# Mutating an antibody Fv against an ArsR family regulator

The target was an ArsR family transcriptional regulator from Bordetella trematum.

Target sequence: MAENDIFKALADPTRRHIFEKLADGGMHASALREGMAISQPAMSQHLGVLRQAGLLRETRQGRYVHYEVDPQGLAQIAQWLSRYRRYWPQRVQALQTLLKDMDQ

Starting Fv, numbered sequentially along each chain: VH: QVQLLQGGAGLLKPSETLSLTCAVYGGSIGGNLWSWIRQPPGKGLEWIGEIFDGEDTIYNPSLESRISISVDTSKNQVFLRVRFVTAADTAVYFCSGILFSSGGGGTWDIWGQGTMVTVSS VL: DIVMTQSPLSLPVTPGEPASISCRSSQSLPKFLGLKLIVWYLQKPGQAPHLLIYLNSFRGSGVPGRFSGSGSGTDFTLKISRVEVEDVGVYYCMQYDADPNTFGQGTKLEIK

Backbone model:
């Protein structure tokens, strides 16, 4: 998985919010849309981008599709944080700056 | 199947230099994070420092003036040196690694077996 | 340095019952992308520590599902839904948000 693909996927504020909702635990797509002003097709497209970047994985639970954070995507984020730790004493701020710059 | 095997001297006199090795089997040093942690007898864990990608080091400020962490990529080994040891440096020393790349579905953390180091009083 | 304070320090448990271990940081640990830079380790008797939970809530490879991590701000919790005899050992939390990385003092889980 290319580093650029992961950070491009997270450059979008809506996709960041989706990822943040899943970080504490997986859920199905209908629960993800709660409290978000986006259509079902738009949510589907965002989930597809995140999955193709290796950030989410999906499984079937009966008639519902369950989404959760993919450990492989987490490993790439963790490697980036380790690479730049000595240059960015506040890791959260550094990652936020990177994602903000890529959204442009 | 990555394994860490530790080596080095276990009994030192005050003021000597502690030198420990951590041999990496089944994986590479590059692109990964390697750490040293110590545990005095009957006590908790203390982070000593880390090296990323075989070159970028960060040390615990309380020990920074006395320690160095380095690698030898040809031998696939990580090293710890602690200068001017005292009895307070008596501990079990662990190396550990975080492997980011090797086809795993995520991050995992591997530890060596530990090396008991005793500094005479 | 960020001080990590664990409670309880000693935790006797009957097999089959739940257990909960608290870890409190001396300052709030910021999150990014919903991730918190907290790790939980178990050190079984005579062994090196091994990973249980990373990024506050993700289980390490091969870690049984009875282990879970949660929390935010300054308060973090490791839960074991049903304690098994093999879970005996000392549990440590560690933060790696700010240098230096710091561990809690440990919680010894034992069978009563």
């Amino acid at each position: 998985m290319a580093e650029n693909d992961i950070f491009k996927a997270l450059a979008d504020p809506t996709r960041r919010h989706i990822f943040e909702k899943l970080a504490d635990g997986g859920m199905h797509a209908s629960a993800l849309r709660e409290g978000m002003a986006i259509s079902q097709p738009a949510m589907s497209q965002h989930l597809g981008v995140l999955r193709q970047a290796g950030l989410l994985r999906e499984t079937r639970q009966g008639r519902y599709v369950h989404y959760e954070v993919d450990p492989q995507g987490l490993a790439q984020i963790a490697q980036w944080l380790s690479r730049y730790r000595r240059y960015w004493p506040q890791r959260v701020q550094a990652l936020q700056t990177l994602l903000k710059d890529m959204d442009q | 199947q990555v394994q860490l095997l530790q080596g080095g001297a276990g009994l030192l006199k005050p003021s000597e230099t502690l030198s420990l090795t951590c041999a990496v089997y089944g994986g590479s040093i590059g692109g990964n994070l390697w750490s040293w942690i110590r545990q005095p007898p009957g006590k908790g864990l203390e982070w000593i420092g880390e090296i990323f990608d075989g070159e970028d080091t960060i040390y615990n400020p309380s020990l920074e003036s006395r320690i160095s962490i380095s690698v030898d990529t040809s031998k696939n080994q990580v090293f710890l040196r602690v200068r001017f040891v005292t009895a307070a440096d008596t501990a079990v020393y662990f190396c550990s690694g975080i492997l980011f790349s090797s086809g795993g579905g995520g991050t995992w953390d591997i530890w060596g077996q530990g090396t008991m180091v005793t500094v005479s009083s | 340095d960020i001080v990590m304070t664990q409670s309880p320090l000693s935790l006797p448990v009957t097999p089959g019952e739940p257990a909960s271990i608290s870890c409190r940081s001396s300052q709030s640990l910021p999150k990014f992308l919903g991730l918190k830079l907290i790790v939980w380790y178990l050190q079984k008797p005579g062994q090196a520590p091994h990973l249980l939970i990373y990024l506050n809530s993700f289980r390490g490879s091969g870690v049984p599902g009875r282990f879970s991590g949660s929390g935010s701000g300054t308060d973090f919790t490791l839960k074991i839904s049903r304690v098994e005899v093999e879970d005996v050992g000392v549990y440590y939390c560690m933060q790696y948000d700010a240098d230096p990385n710091t561990f809690g003092q440990g919680t010894k889980l034992e069978i009563k």

The structures and binding outcomes described here were all computed rather than measured.

1. The variant VL F32E+Y96H was predicted to bind far worse than the starting design, our first incumbent, and could not be placed reliably on the target. VL Phe32 in CDR-L1 had rested against the target's helical Leu81, Val92 and Leu95, while VL Tyr96 only grazed target Arg85 and Arg91. A charge would suit that hydrophobic patch poorly, although the mutations were not separated.

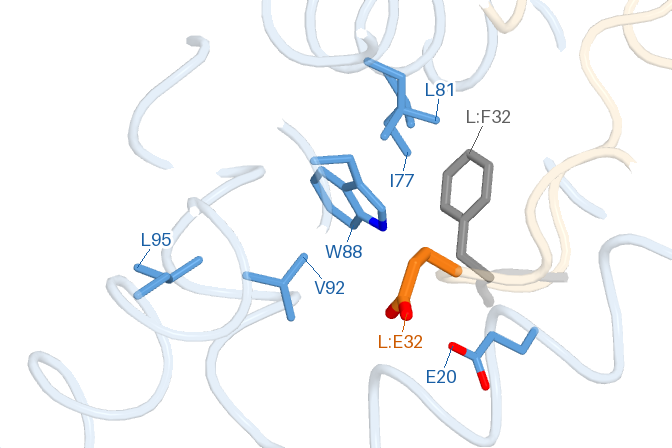
VL F32E near target Leu81, Val92 and Leu95, with the old side chain gray, the new one orange and target residues blue. Throughout, dashed lines are the polar contacts of just the one model drawn; only those that persist from model to model count as bonds in the text.

2. With VL G34P, computed binding went down. This CDR-L1 glycine had brushed target Glu20, Ala23 and Asp24; proline kept no steady contact, and the Fv sat differently. Its rigid ring may have restricted the loop.

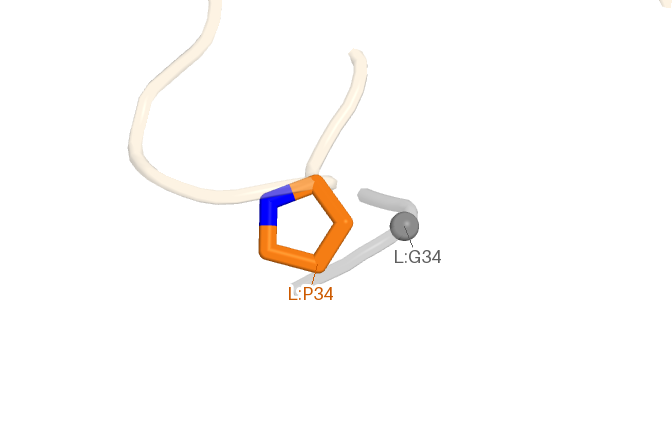
VL G34P, with the old binder overlaid on the new pose.

3. VL L33N+F58V was expected to hurt badly and left the binding geometry uncertain. VL Leu33 had lain against target Arg16 and Phe19, and VL Phe58 in CDR-L2 had covered target Ala23, Val69 and Leu74. Both replacements offered less nonpolar surface, so either could have been responsible.

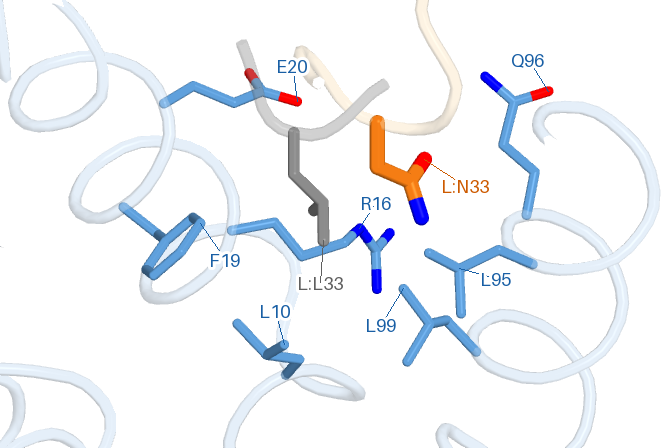
VL L33N overlaid on the earlier pose, near target Arg16 and Phe19.

4. Computed binding fell sharply for VH L33Q+G106E, with no dependable placement. VH Leu33 in CDR-H1 had only skimmed target Ser82, and VH Gly106 in CDR-H3 target Pro71 and Ala75. Such light contacts do not explain the loss.

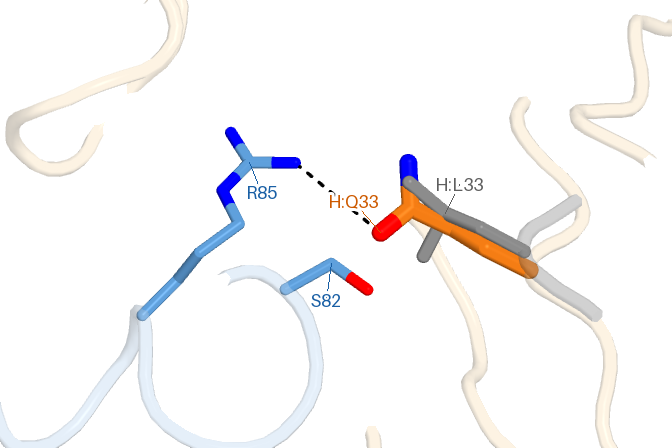
VH L33Q near target Ser82 and Arg85.

5. VH G105R with VL S57K was predicted to bind much worse, its position unresolved. VH Gly105 had hardly reached target Gln72, but VL Ser57 had hydrogen-bonded to the backbone of target Ala23. A long lysine might not reproduce that short-range bond, though the arginine could also have interfered.

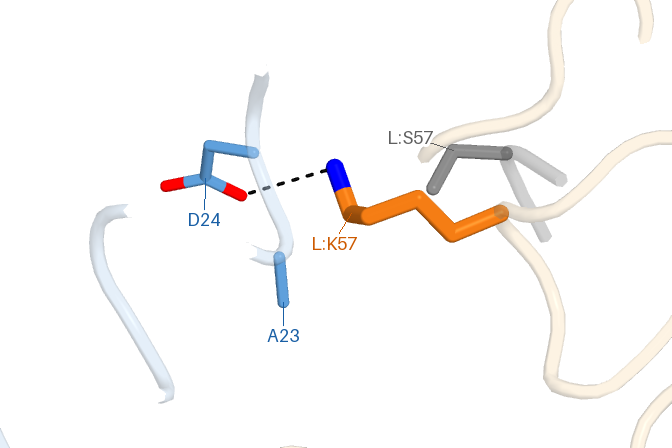
VL S57K beside target Ala23 and Asp24.

6. For VL L35D+D99Y, computed binding dropped steeply, and no trustworthy arrangement emerged. VL Leu35 had nestled against target Phe19 and Leu74, whereas VL Asp99 in CDR-L3 just brushed target Arg85. The pair put charge on a greasy surface and removed it near an arginine, both plausible costs.

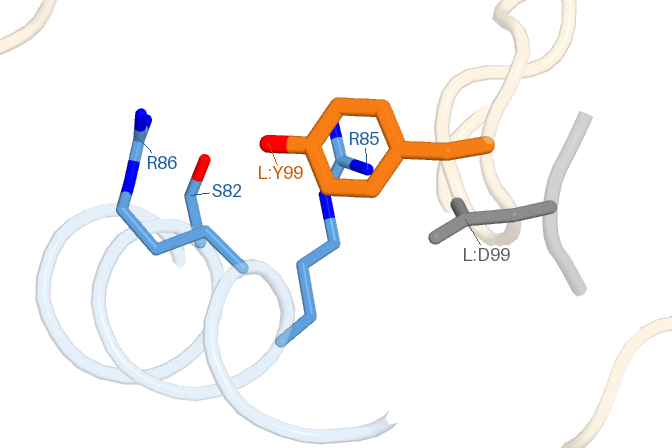
VL D99Y near target Ser82, Arg85 and Arg86.

7. Combining VH E50Y with VL L37E was expected to hurt, and the modelled complex became uncertain. VH Glu50 in CDR-H2 had formed a salt bridge with target Arg85, which neutral tyrosine cannot do. VL Leu37 had only grazed target Arg91, but its mutation may have contributed.

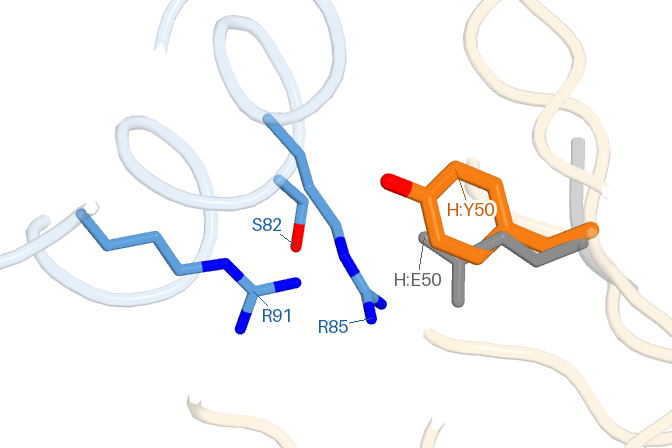
VH E50Y overlaid on the earlier pose, near target Ser82, Arg85 and Arg91.

8. VH F52W alone sent computed binding far down, without a reliable pose. The CDR-H2 phenylalanine had lain along Gln79, Ser82 and Arg83 on a target helix. Tryptophan is also aromatic, so this site apparently required a particular size and shape.

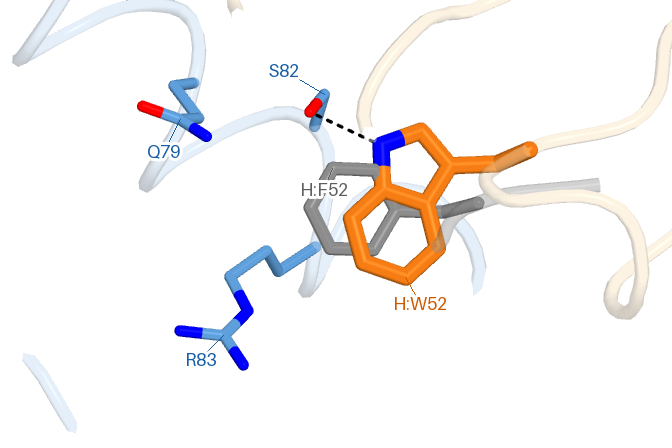
VH F52W beside target Gln79, Ser82 and Arg83.

9. The variant VL F58Y was predicted to bind far worse and could not be positioned with confidence. It merely added a hydroxyl to the ring covering target Ala23, Val69 and Leu74. That nonpolar site probably favored a snug, wholly hydrophobic partner.

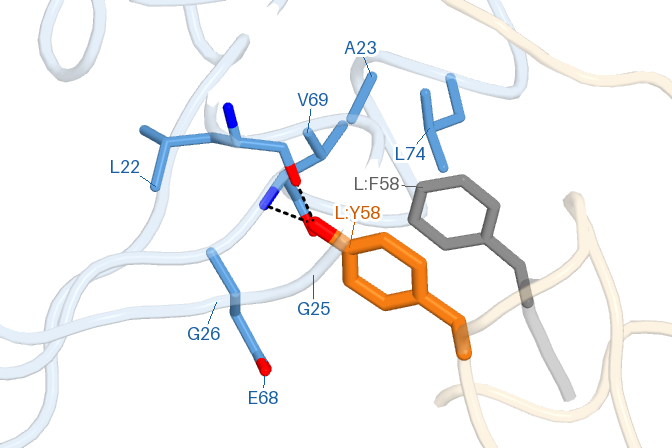
VL F58Y near target Ala23, Val69 and Leu74.

10. With VH G104E, computed binding went up, and this variant became the incumbent. The CDR-H3 glycine had skimmed target Gln72, while glutamate made no lasting target contact. The contacts do not explain the gain; an effect on loop shape is one possibility.

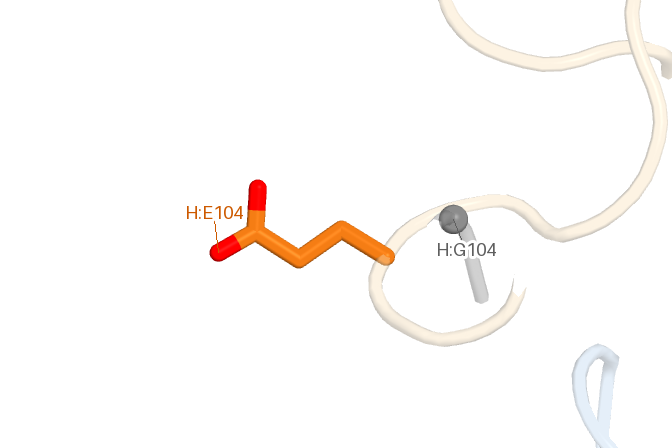
VH G104E, with the old binder overlaid on the new pose.

11. Adding VH I58L and VL Y96I was expected to help, so both were carried forward. VH Ile58 in CDR-H2 had leaned on target Arg85 and Arg86; leucine retained only Arg85. Where VL Tyr96 had grazed that arginine, isoleucine hydrogen-bonded to it through the backbone, perhaps because the smaller side chain let CDR-L3 settle closer. VL Phe32 also shifted from target Val92, Gln96 and Leu99 toward Ile77 and Leu81. Neither mutation can be credited alone.

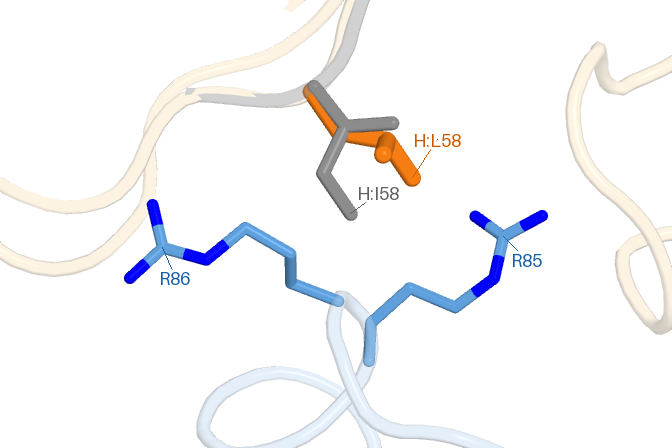
VH I58L beside target Arg85 and Arg86.

12. VH F52R+L58F was predicted to bind worse than the new incumbent. VH Arg52 lay against target Arg83 and hydrogen-bonded to its backbone, but gave up the ring's contacts with Gln79 and Ser82. VH Phe58 engaged target Arg86 instead of Arg85. The salt bridge from VH Asp56 to Arg86 and the backbone bond from VL Ala98 to Arg85 disappeared, apparently outweighing the new bond.

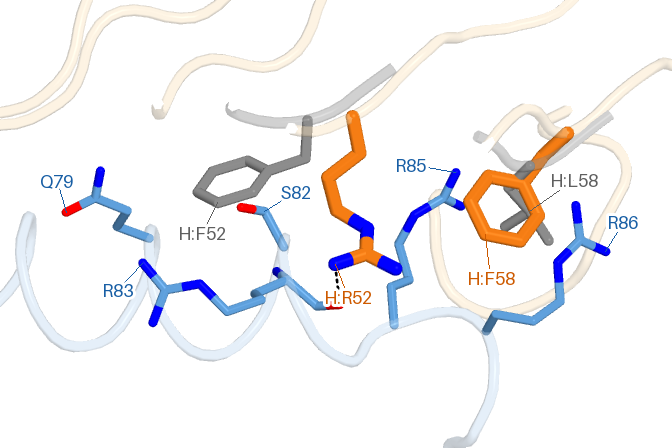
VH F52R+L58F among target Gln79, Ser82, Arg83, Arg85 and Arg86.

13. Computed binding held roughly level with VL D97Y+A98S, and the incumbent stayed. VL Asp97's hydrogen bond to target Trp88 gave way to tyrosine resting on target Pro89, and VH Leu33 gained contact with target Ser82. VL Ser98 preserved alanine's bond to target Arg85, understandably, since that bond used the backbone.

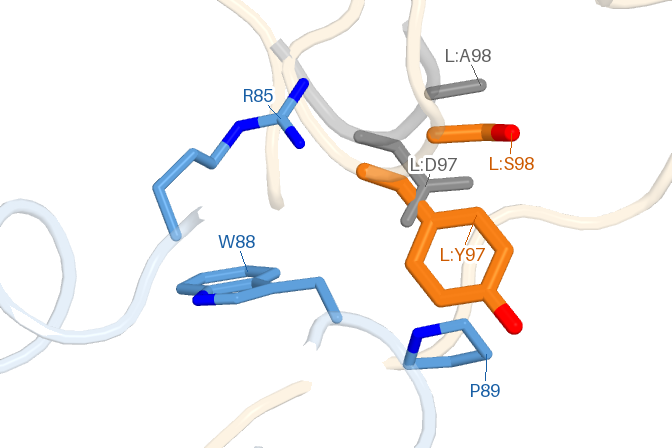
VL D97Y+A98S near target Arg85, Trp88 and Pro89.

14. VH T57F left computed binding essentially unchanged and was not kept. Threonine and phenylalanine alike only brushed target Arg86, although VH Leu33 again settled against target Ser82. The extra ring in CDR-H2 seemingly found little to cover.

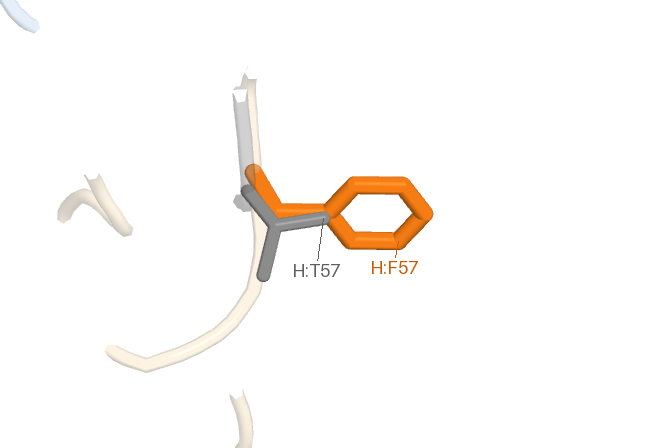
Close-up of VH T57F.

15. The variant pairing VH G54S with VL L37F was predicted to bind better and took over as incumbent. Neither residue at VH 54 made steady target contact. VL Leu37, by then resting on target Trp88, became a phenylalanine spanning both Trp88 and Leu81, while VL Phe32 let go of target Ile77. Fuller hydrophobic coverage is a plausible explanation, though the serine's share was not isolated.

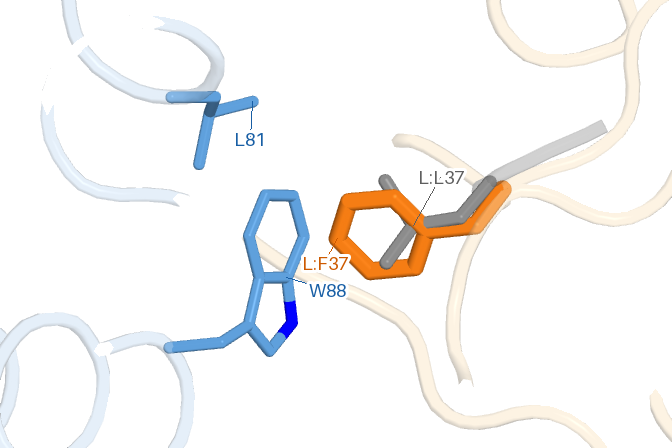
VL L37F against target Leu81 and Trp88.

16. VL K36H lowered computed binding. The CDR-L1 lysine had made a salt bridge with Asp24 in a target loop; histidine, shorter and mostly neutral, held no stable contact. Neighboring VL Leu35 also lost target Phe19, suggesting that the bridge had helped position the loop.

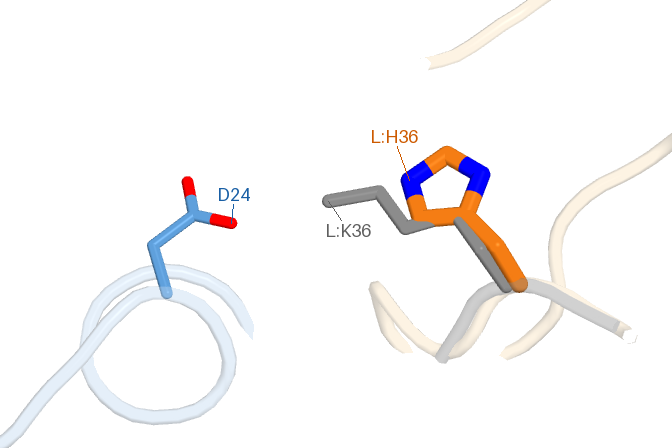
VL K36H near target Asp24.

17. VH F52N+F100L was expected to hurt severely. VH Asn52 only grazed target Ser82 and Arg83, and VH Leu100 in CDR-H3 kept target Gln79 but lost Ala78 and Ser82. VL Phe32 left target Leu81, and VL Ile96 lost its bond to target Arg85. New contacts appeared: a salt bridge from VH Asp53 to target Arg83, a backbone bond from VL Lys31 to target Gln96, and VL Leu33 against target Leu10. These apparently could not replace the aromatic cover of the helix.

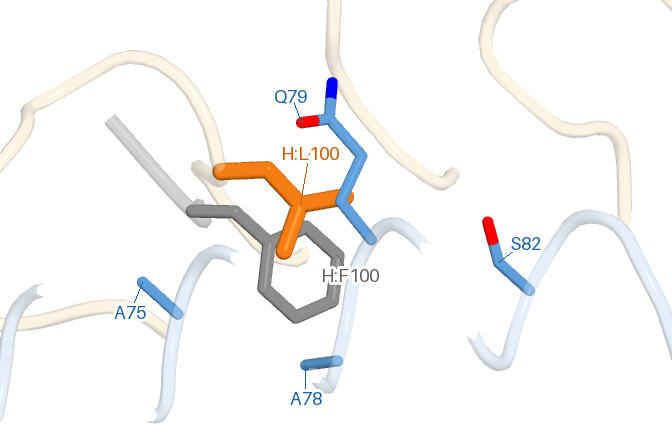
VH F100L near target Ala75, Ala78, Gln79 and Ser82.

The best design overall was variant 15, carrying VH G54S+I58L+G104E and VL L37F+Y96I. It was predicted to bind far better than the start, with a confidently modelled interface.

Final Fv: VH: QVQLLQGGAGLLKPSETLSLTCAVYGGSIGGNLWSWIRQPPGKGLEWIGEIFDSEDTLYNPSLESRISISVDTSKNQVFLRVRFVTAADTAVYFCSGILFSSGEGGTWDIWGQGTMVTVSS VL: DIVMTQSPLSLPVTPGEPASISCRSSQSLPKFLGLKFIVWYLQKPGQAPHLLIYLNSFRGSGVPGRFSGSGSGTDFTLKISRVEVEDVGVYYCMQIDADPNTFGQGTKLEIK

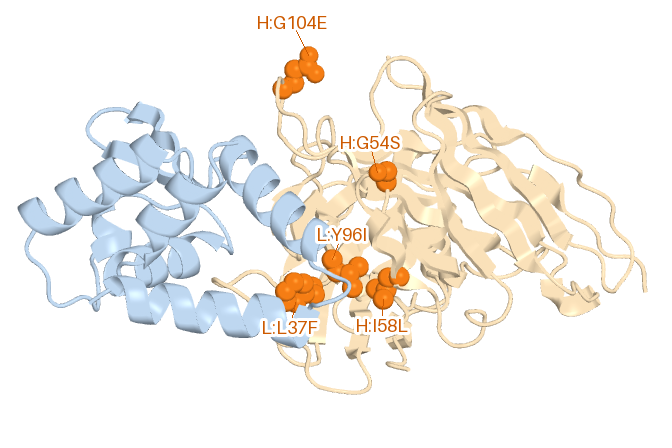
The final complex, with the target pale blue, the binder pale orange and side chains differing from the start as orange spheres.

Against this target, the predictions favored hydrophobic side chains of the right shape. Phenylalanines at VH 52 and 100 covered the target helix from Ala78 to Arg83, and those at VL 32 and 37 shared the patch around target Leu81, Trp88, Val92 and Leu95. VL Leu33, Leu35 and Phe58 covered the surface formed by target Phe19, Ala23, Val69 and Leu74.

The favored polar contacts centered on target Arg85, which met VH Glu50, VL Asn101 and the backbones of VL Ile96 and Ala98, with VH Leu58 alongside. Elsewhere, VL Lys36 supplied a positive charge for target Asp24, VL Ser57 a small hydroxyl for the Ala23 backbone, and VH Gly31 a backbone bond to target Gln79.

The predictions argued against tryptophan at VH 52, tyrosine at VL 58, proline at VL 34 and histidine at VL 36. Less directly, since those mutations came in pairs, they discouraged removing VH Glu50 or putting charged or smaller residues on the hydrophobic patches. Computed gains came with those core residues intact and changes made around them.